User: How does this starting minibinder sit on its target, the exodeoxyribonuclease 7 small subunit from the Bacteroidota/Chlorobiota group?

Target: MSSKKPAKNSLQANLDRLEEIVRQLEDGTIPLENAVELYEEGIALSKECAEKLKAAELKIRKLTKSADGKLELEDLE

Starting binder: SREEARALLRQIEQQESIAESLFERMRRMLARAEEEVEEDEEEDGDEEERRLRRRRARRIAALVVVMEELKKLFRPLARNFRRLLQ

Predicted starting complex, target first:
């Protein structure tokens, strides 16, 4: 099995990183100065996830209105 | 294929559950941080430390707001995808 870089800067990859950030912030031992970067990254990741979801939802709504379901699988990813 | 579409729907639902869990965890952190700010107002404390606690609470609140918006986006996506699979 070839081992390659994940081709996922996908929604899943962003959520995985966000989960890791939350875990570090829950620890509570990180000084505020170091935590600021984590909060900022968490906000940026959350916004990126939101934009991907909005784009996906818009595409699905357009396909539902157009009544051709075969294209939605490709558009969602 | 139908099998691929079902896998995608399960993935969306799993991601929704993850996002909801992350939001709830951060909301609990915010409640704790706000409680700490209120305790500082009653007890005599270092002005610098009090300022840092308020700043931390504000940053947590900002993250919670964005995570709440993210969490809310999953439900209509999953609903519309289910409709297309019927």
């Amino acid at each position: 099995m070839s081992s390659k870089k994940p081709a996922k800067n996908s929604l899943q990859a962003n959520l995985d990183r966000l989960e890791e950030i939350v875990r570090q912030l829950e620890d509570g031992t990180i000084p505020l100065e170091n935590a600021v970067e984590l909060y900022e990254e968490g906000i940026a990741l959350s916004k990126e996830c939101a934009e991907k979801l909005k784009a996906a939802e818009l595409k699905i709504r357009k396909l539902t209105k157009s009544a051709d379901g075969k294209l939605e699988l490709e558009d969602l990813e | 294929s139908r099998e691929e579409a079902r896998a995608l729907l399960r993935q969306i639902e799993q991601q929704e559950s993850i996002a909801e869990s992350l939001f709830e965890r951060m909301r609990r952190m915010l409640a704790r941080a706000e409680e700490e700010v209120e305790e500082d107002e009653e007890e005599d404390g270092d002005e610098e430390e009090r300022r840092l606690r308020r700043r931390r609470a504000r940053r947590i609140a900002a993250l919670v707001v964005v995570m709440e918006e993210l969490k809310k986006l999953f439900r209509p996506l999953a609903r519309n995808f289910r409709r297309l699979l019927q």

Model: The binder's two helices lie against a largely helical target. The first runs along target residues Leu11 to Glu26, and the second follows target Leu32 to Ile60 and reaches the tail. The contacts are mostly hydrophobic, with polar links to target Gln12, Glu26, Tyr39 and Glu57. All structures and binding outcomes here are computed, with no measured affinities behind them.

User: Each trial edits the binder's running best. What does p.Met29Arg do?

Model: Met29 rests on target Leu25 and Glu26. The edit is predicted to impair binding severely, and no reliable pose emerges. Despite the nearby glutamate, a charge may be unwelcome beside the leucine.

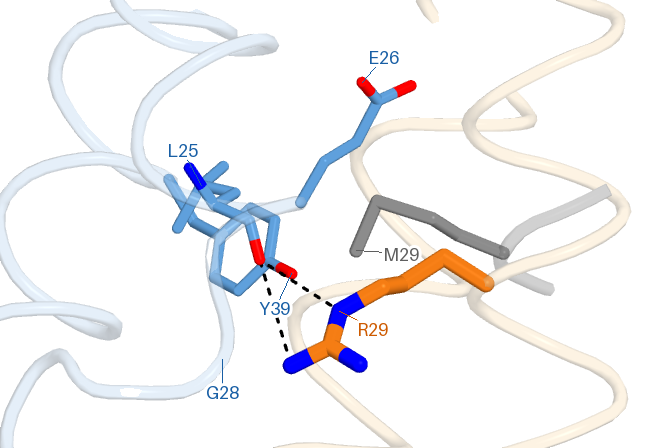
p.Met29Arg by target Leu25 and Glu26, with the old side chain gray, the new one orange and target residues blue. In every panel, a dashed line is a polar contact in that particular model; the text goes by what most predictions agree on, which may be fewer bonds.

User: And p.Gln15Met?

Model: Gln15 touches target Leu11 and Leu15 and hydrogen-bonds to Gln12. Predicted affinity decreases sharply. Methionine lies against target Leu15, Leu18, Ser46 and Cys49 in a shifted pose, while binder Leu22 loses target Leu18 and Glu19. The glutamine probably helps keep the helix in register.

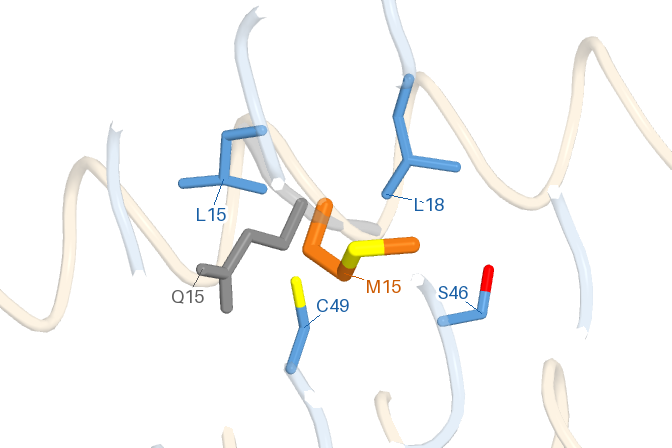
p.Gln15Met by target Leu15, Leu18, Ser46 and Cys49, with the old binder overlaid on the new pose.

User: What about p.Arg25Phe?

Model: Arg25 lies on target Val22 and forms a salt bridge with Glu26. The predicted effect is strongly negative, leaving the pose uncertain. A likely cause is that phenylalanine cannot pair with the acid.

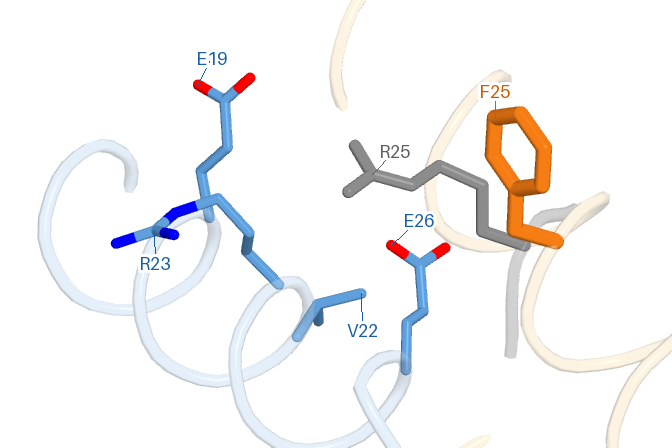
p.Arg25Phe overlaid on the earlier pose, by target Val22 and Glu26.

User: How does p.Leu8Tyr fare?

Model: Leu8 only grazes target Leu73. The edit is predicted to improve binding and joins the running best. Tyrosine packs against target Leu76 and hydrogen-bonds to its backbone, so its longer reach and hydroxyl seem to secure the target's tail.

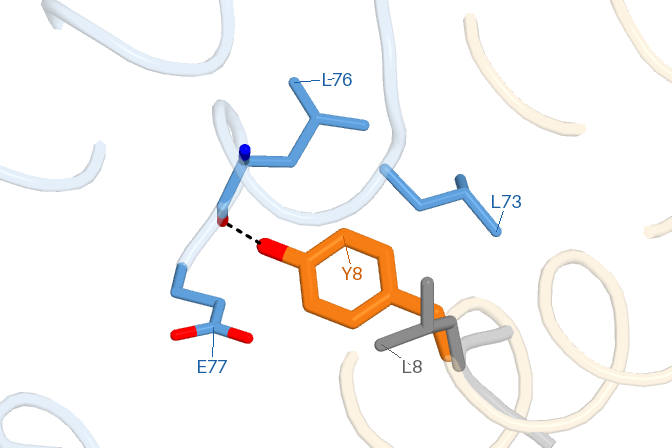
p.Leu8Tyr by target Leu73, Leu76 and Glu77.

User: And p.Arg25Tyr?

Model: This removes the arginine that meets target Val22 and Glu26. The variant is far inferior by the score and has no dependable pose. A hydroxyl on the ring apparently cannot stand in for the positive charge.

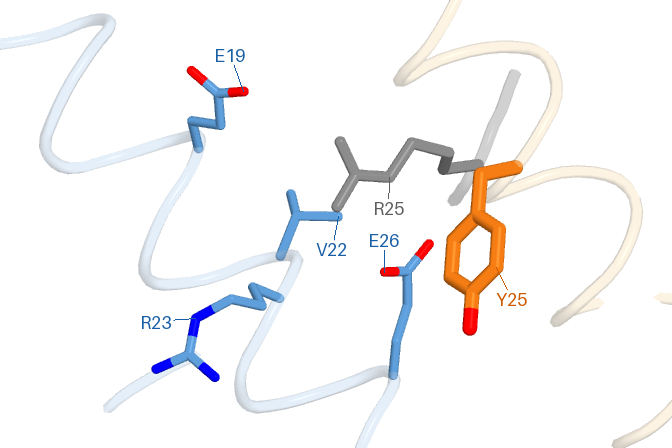
p.Arg25Tyr overlaid on the earlier pose, by target Val22 and Glu26.

User: What happens with p.Ala5Lys + p.Leu63Ala?

Model: Ala5 has no lasting target contact, while Leu63 sits on target Gly42 and Ile43. The pair is predicted to weaken binding greatly, and the placement becomes unclear. Alanine might leave a hollow over the glycine, but the lysine could also contribute.

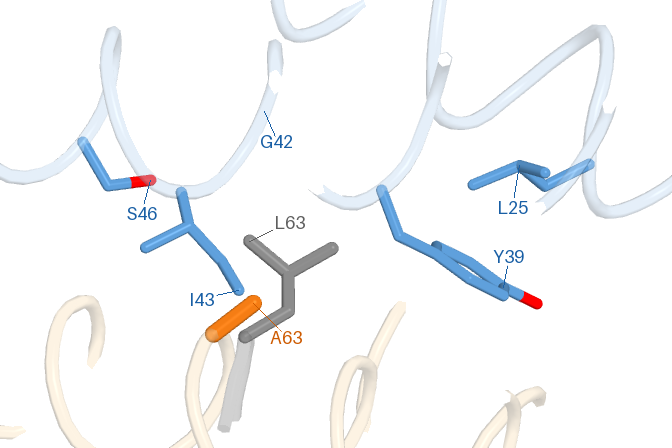
p.Leu63Ala by target Gly42 and Ile43.

User: And p.Met29Tyr + p.Phe81Tyr?

Model: Met29 touches target Leu25 and Glu26, and Phe81 touches target Ile60 and Leu73. Predicted affinity is about unchanged, so neither edit is kept. Tyr29 retains those neighbours and adds a hydrogen bond to target Tyr39, while Tyr81 keeps only target Ile60. Gain and loss may cancel.

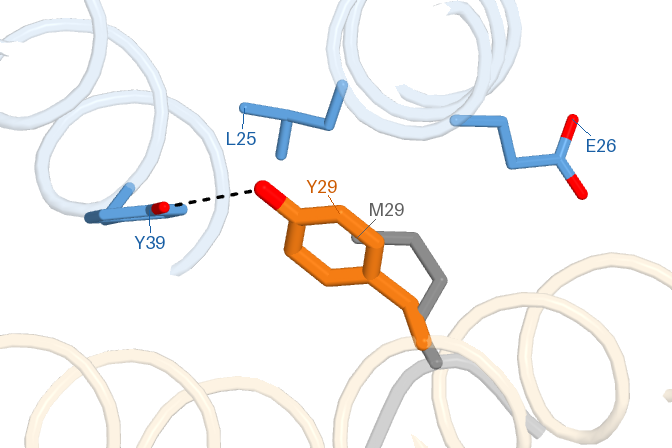
p.Met29Tyr by target Leu25, Glu26 and Tyr39.

User: What about p.Leu22Pro + p.Arg25Asn?

Model: Leu22 nestles against target Leu18, Glu19 and Val22, and Arg25 pairs with target Glu26. The predicted effect is heavily negative, with no trustworthy pose. Proline tends to break helices and asparagine lacks a charge, so either could be responsible.

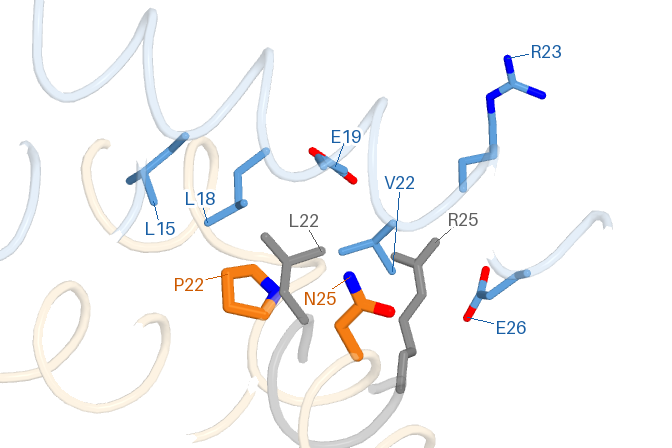
p.Leu22Pro + p.Arg25Asn overlaid on the earlier pose, by target Leu18, Glu19, Val22 and Glu26.

User: How about p.Met29Ala + p.Val66Ala?

Model: Met29 covers target Leu25 and Glu26, and Val66 meets target Ser46 and Lys47. Predicted affinity increases, and both edits enter the running best. Ala29 touches target Glu26 and Ala66 target Ile43. Binder Met26 and Arg32 gain contact with target Glu26, and binder Arg55 with target Leu32. Smaller side chains may let the helices settle closer, though neither edit can be credited alone.

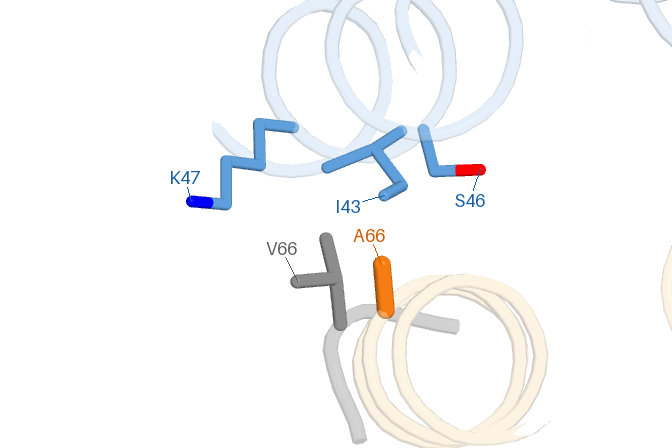
p.Val66Ala by target Ile43, Ser46 and Lys47.

User: And p.Arg59Ile + p.Lys71Arg?

Model: Arg59 lies across target Val36 and Tyr39 and now forms a salt bridge with Glu40, while Lys71 has no steady partner. This variant is inferior by the score. Isoleucine preserves the packing but not the bridge, and Arg71 finds no partner either. The missing charge at 59 is the likelier cause.

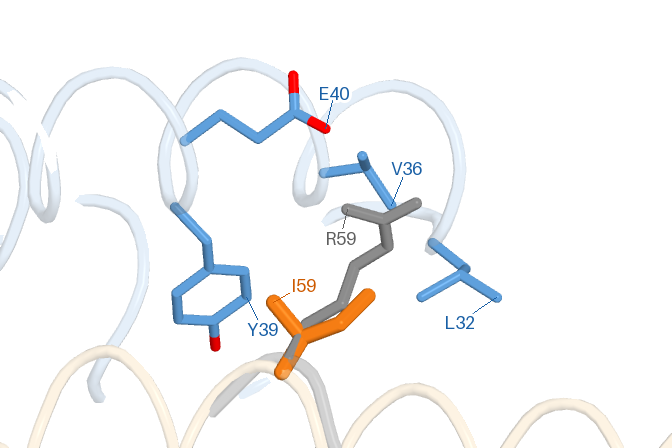
p.Arg59Ile by target Val36, Tyr39 and Glu40.

User: What does p.Ala5Gly do?

Model: In the running best, Ala5 touches target Leu73. The predicted effect is neutral, and alanine stays. Glycine scarcely reaches that leucine, which suggests the contact matters little.

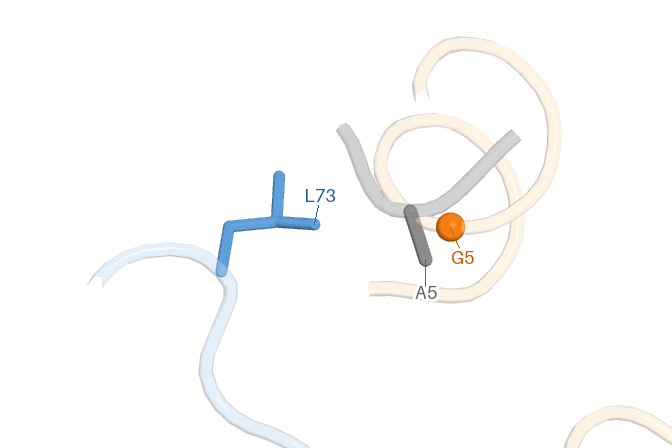
p.Ala5Gly by target Leu73.

User: And p.Arg59Ser + p.Phe74Gln?

Model: Arg59 engages target Val36, Tyr39 and Glu40, and Phe74 spans target Leu11 and Leu53. Together the edits are predicted to impair binding badly. The pose moves, with serine keeping only target Tyr39 and glutamine only target Leu53. Losing both a salt bridge and an aromatic link between target helices plausibly explains it.

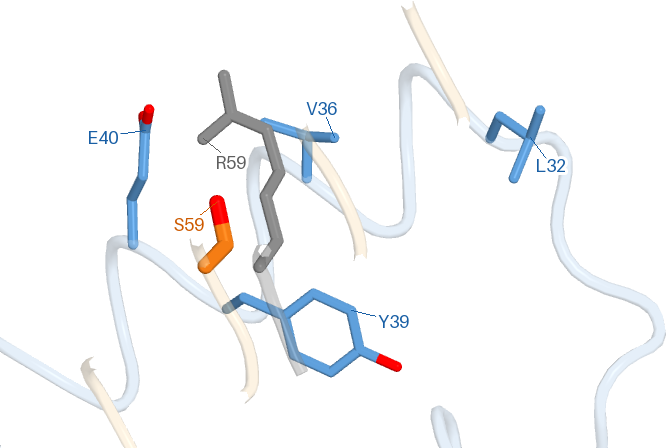
p.Arg59Ser by target Val36, Tyr39 and Glu40.

User: What about p.Leu22Gln?

Model: Leu22 fits against target Leu18, Glu19 and Val22. Predicted affinity decreases steeply, and no convincing pose remains. A polar amide probably suits this mostly greasy patch poorly.

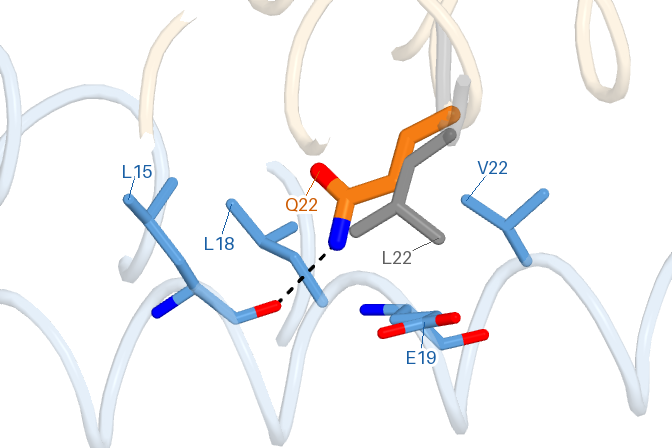
p.Leu22Gln by target Leu18, Glu19 and Val22.

User: How does p.Met26Trp + p.Leu63Gln fare?

Model: Met26 touches target Val22, Leu25 and Glu26, and Leu63 covers target Gly42 and Ile43. The variant is much inferior by the score, with its placement unresolved. Tryptophan may crowd the interface, glutamine may bury a polar group, or both.

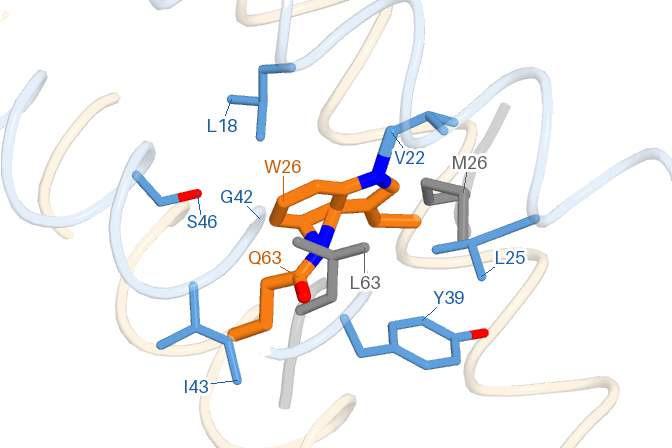
p.Met26Trp + p.Leu63Gln by target Val22, Leu25, Gly42 and Ile43.

User: And p.Met26Ile?

Model: Met26 reaches across target Val22, Leu25 and Glu26. The edit is predicted to weaken binding substantially. Isoleucine retains only target Leu25, and binder Arg56 loses its hydrogen bond to the backbone of target Ile30. Hydrophobicity alone seems insufficient without methionine's slim, flexible shape.

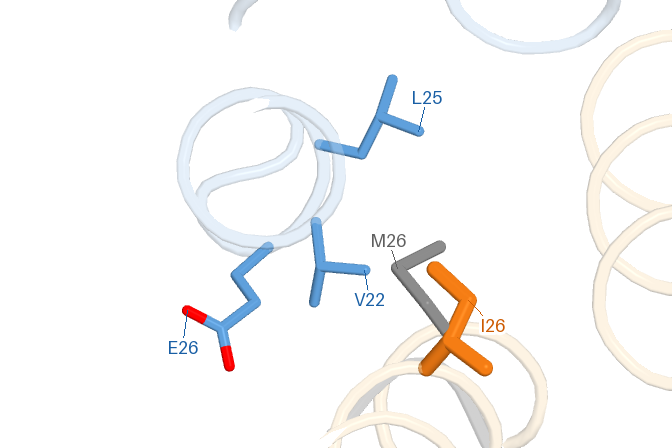
p.Met26Ile by target Val22, Leu25 and Glu26.

User: What happens with p.Arg56Tyr + p.Leu63Met?

Model: Arg56 rests on target Leu32 and bonds to the Ile30 backbone, while Leu63 meets target Gly42 and Ile43. The predicted effect is negative. Tyr56 keeps target Leu32 but hydrogen-bonds to Tyr39 instead, and Met63 adds target Leu25 and Tyr39. Binder Met26, Arg55 and Arg59 lose contacts, so the bulkier pair may unsettle its neighbours.

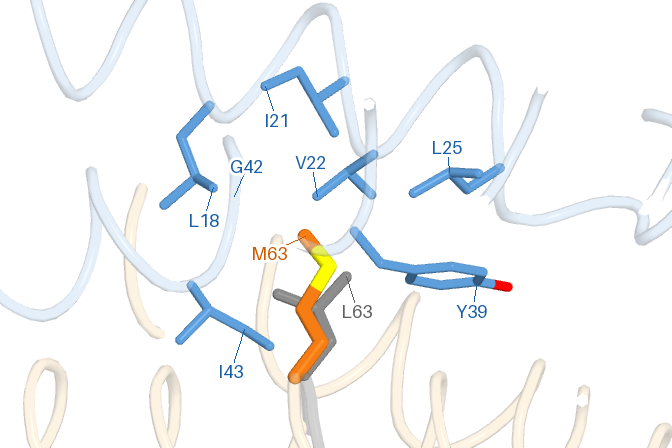
p.Leu63Met by target Leu25, Tyr39, Gly42 and Ile43.

User: And p.Leu63Val?

Model: Leu63 caps target Gly42 and Ile43. Predicted affinity decreases by a wide margin. Valine touches target Tyr39 and Ile43 in a displaced pose, and binder Arg59 loses its salt bridge. Valine is probably too short to fill the space above the glycine.

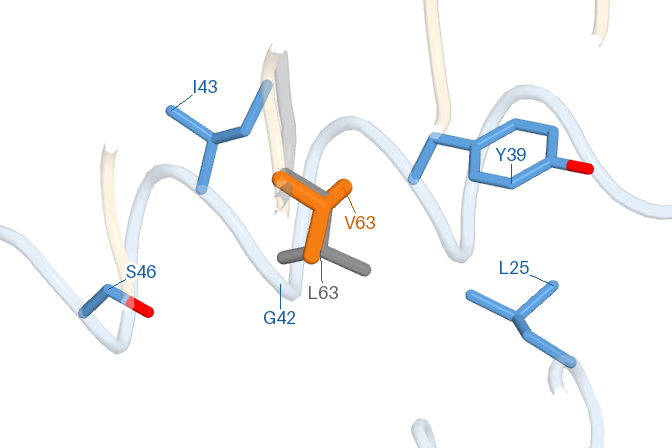
p.Leu63Val by target Tyr39, Gly42 and Ile43.

User: What about p.Tyr8Leu + p.Arg56Leu?

Model: Tyr8 holds target Leu76, and Arg56 holds target Ile30 and Leu32. The pair is predicted to impair binding. Leu8 has no stable contact, and Leu56 turns to target Ala35 and Tyr39. Both backbone hydrogen bonds vanish, and the earlier gain from Tyr8 suggests that reverting it explains part of the loss.

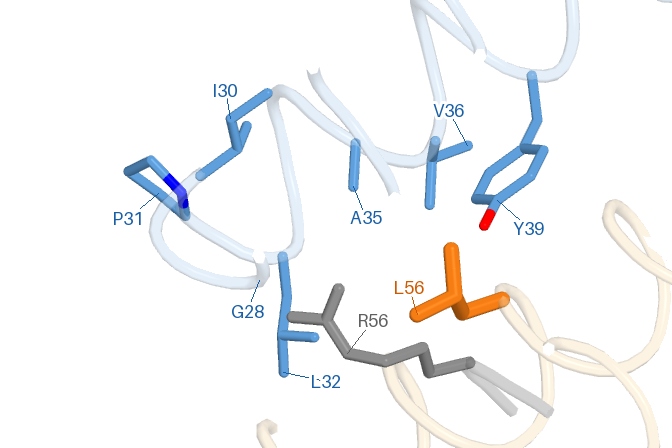
p.Arg56Leu by target Ile30, Leu32, Ala35 and Tyr39.

User: And p.Ile60Lys?

Model: Binder Ile60 leans on target Tyr39. The predicted effect is strongly negative, and no pose can be assigned with confidence. Lysine likely brings a charge into a spot that needs nonpolar packing.

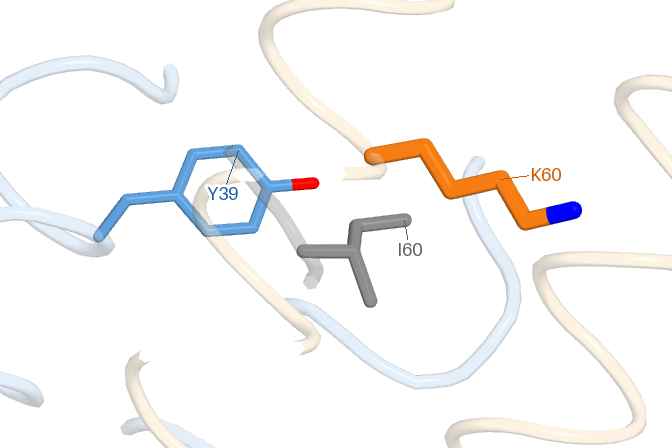
p.Ile60Lys overlaid on the earlier pose, by target Tyr39.

User: Which design comes out best overall?

Model: It carries p.Leu8Tyr + p.Met29Ala + p.Val66Ala. It is far superior to the start by the score, and its interface is predicted with confidence.

Final binder: SREEARAYLRQIEQQESIAESLFERMRRALARAEEEVEEDEEEDGDEEERRLRRRRARRIAALVVAMEELKKLFRPLARNFRRLLQ

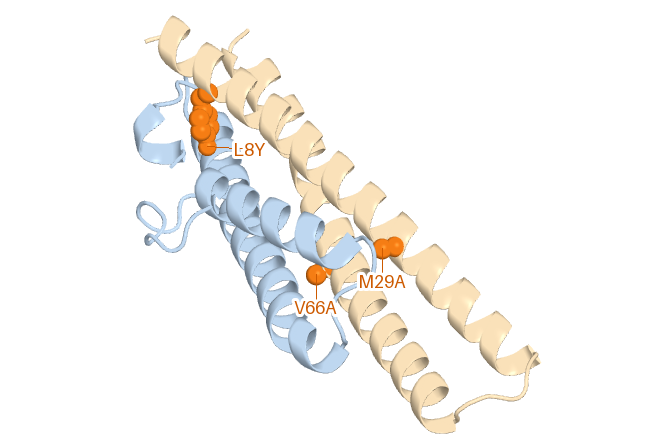
The final complex, with the target pale blue, the binder pale orange and side chains that differ from the start as orange spheres.

User: So what does this target want from a binder?

Model: The predictions favor a closely fitted hydrophobic core: binder Leu22 on target Leu18 and Val22, Met26 on target Val22 and Leu25, Ile60 on target Tyr39, and Leu63 over target Gly42. Binder Leu70, Leu73, Phe74, Leu77 and Phe81 extend that surface, though none is tested alone.

Around the core, they favor binder Gln15 bonding to target Gln12, Arg25 pairing with target Glu26, and Tyr8 gripping target Leu76. Paired edits also support binder Arg56 at the target Ile30 backbone, Arg59 at target Glu40, and alanines at binder positions 29 and 66.

They disfavor polar or charged replacements in the core, arginine at binder position 29, aromatic rings at 25, methionine at 15, and side chains that branch close to the backbone at 26 or 63. New contacts offer little if they cost the pose or its polar anchors.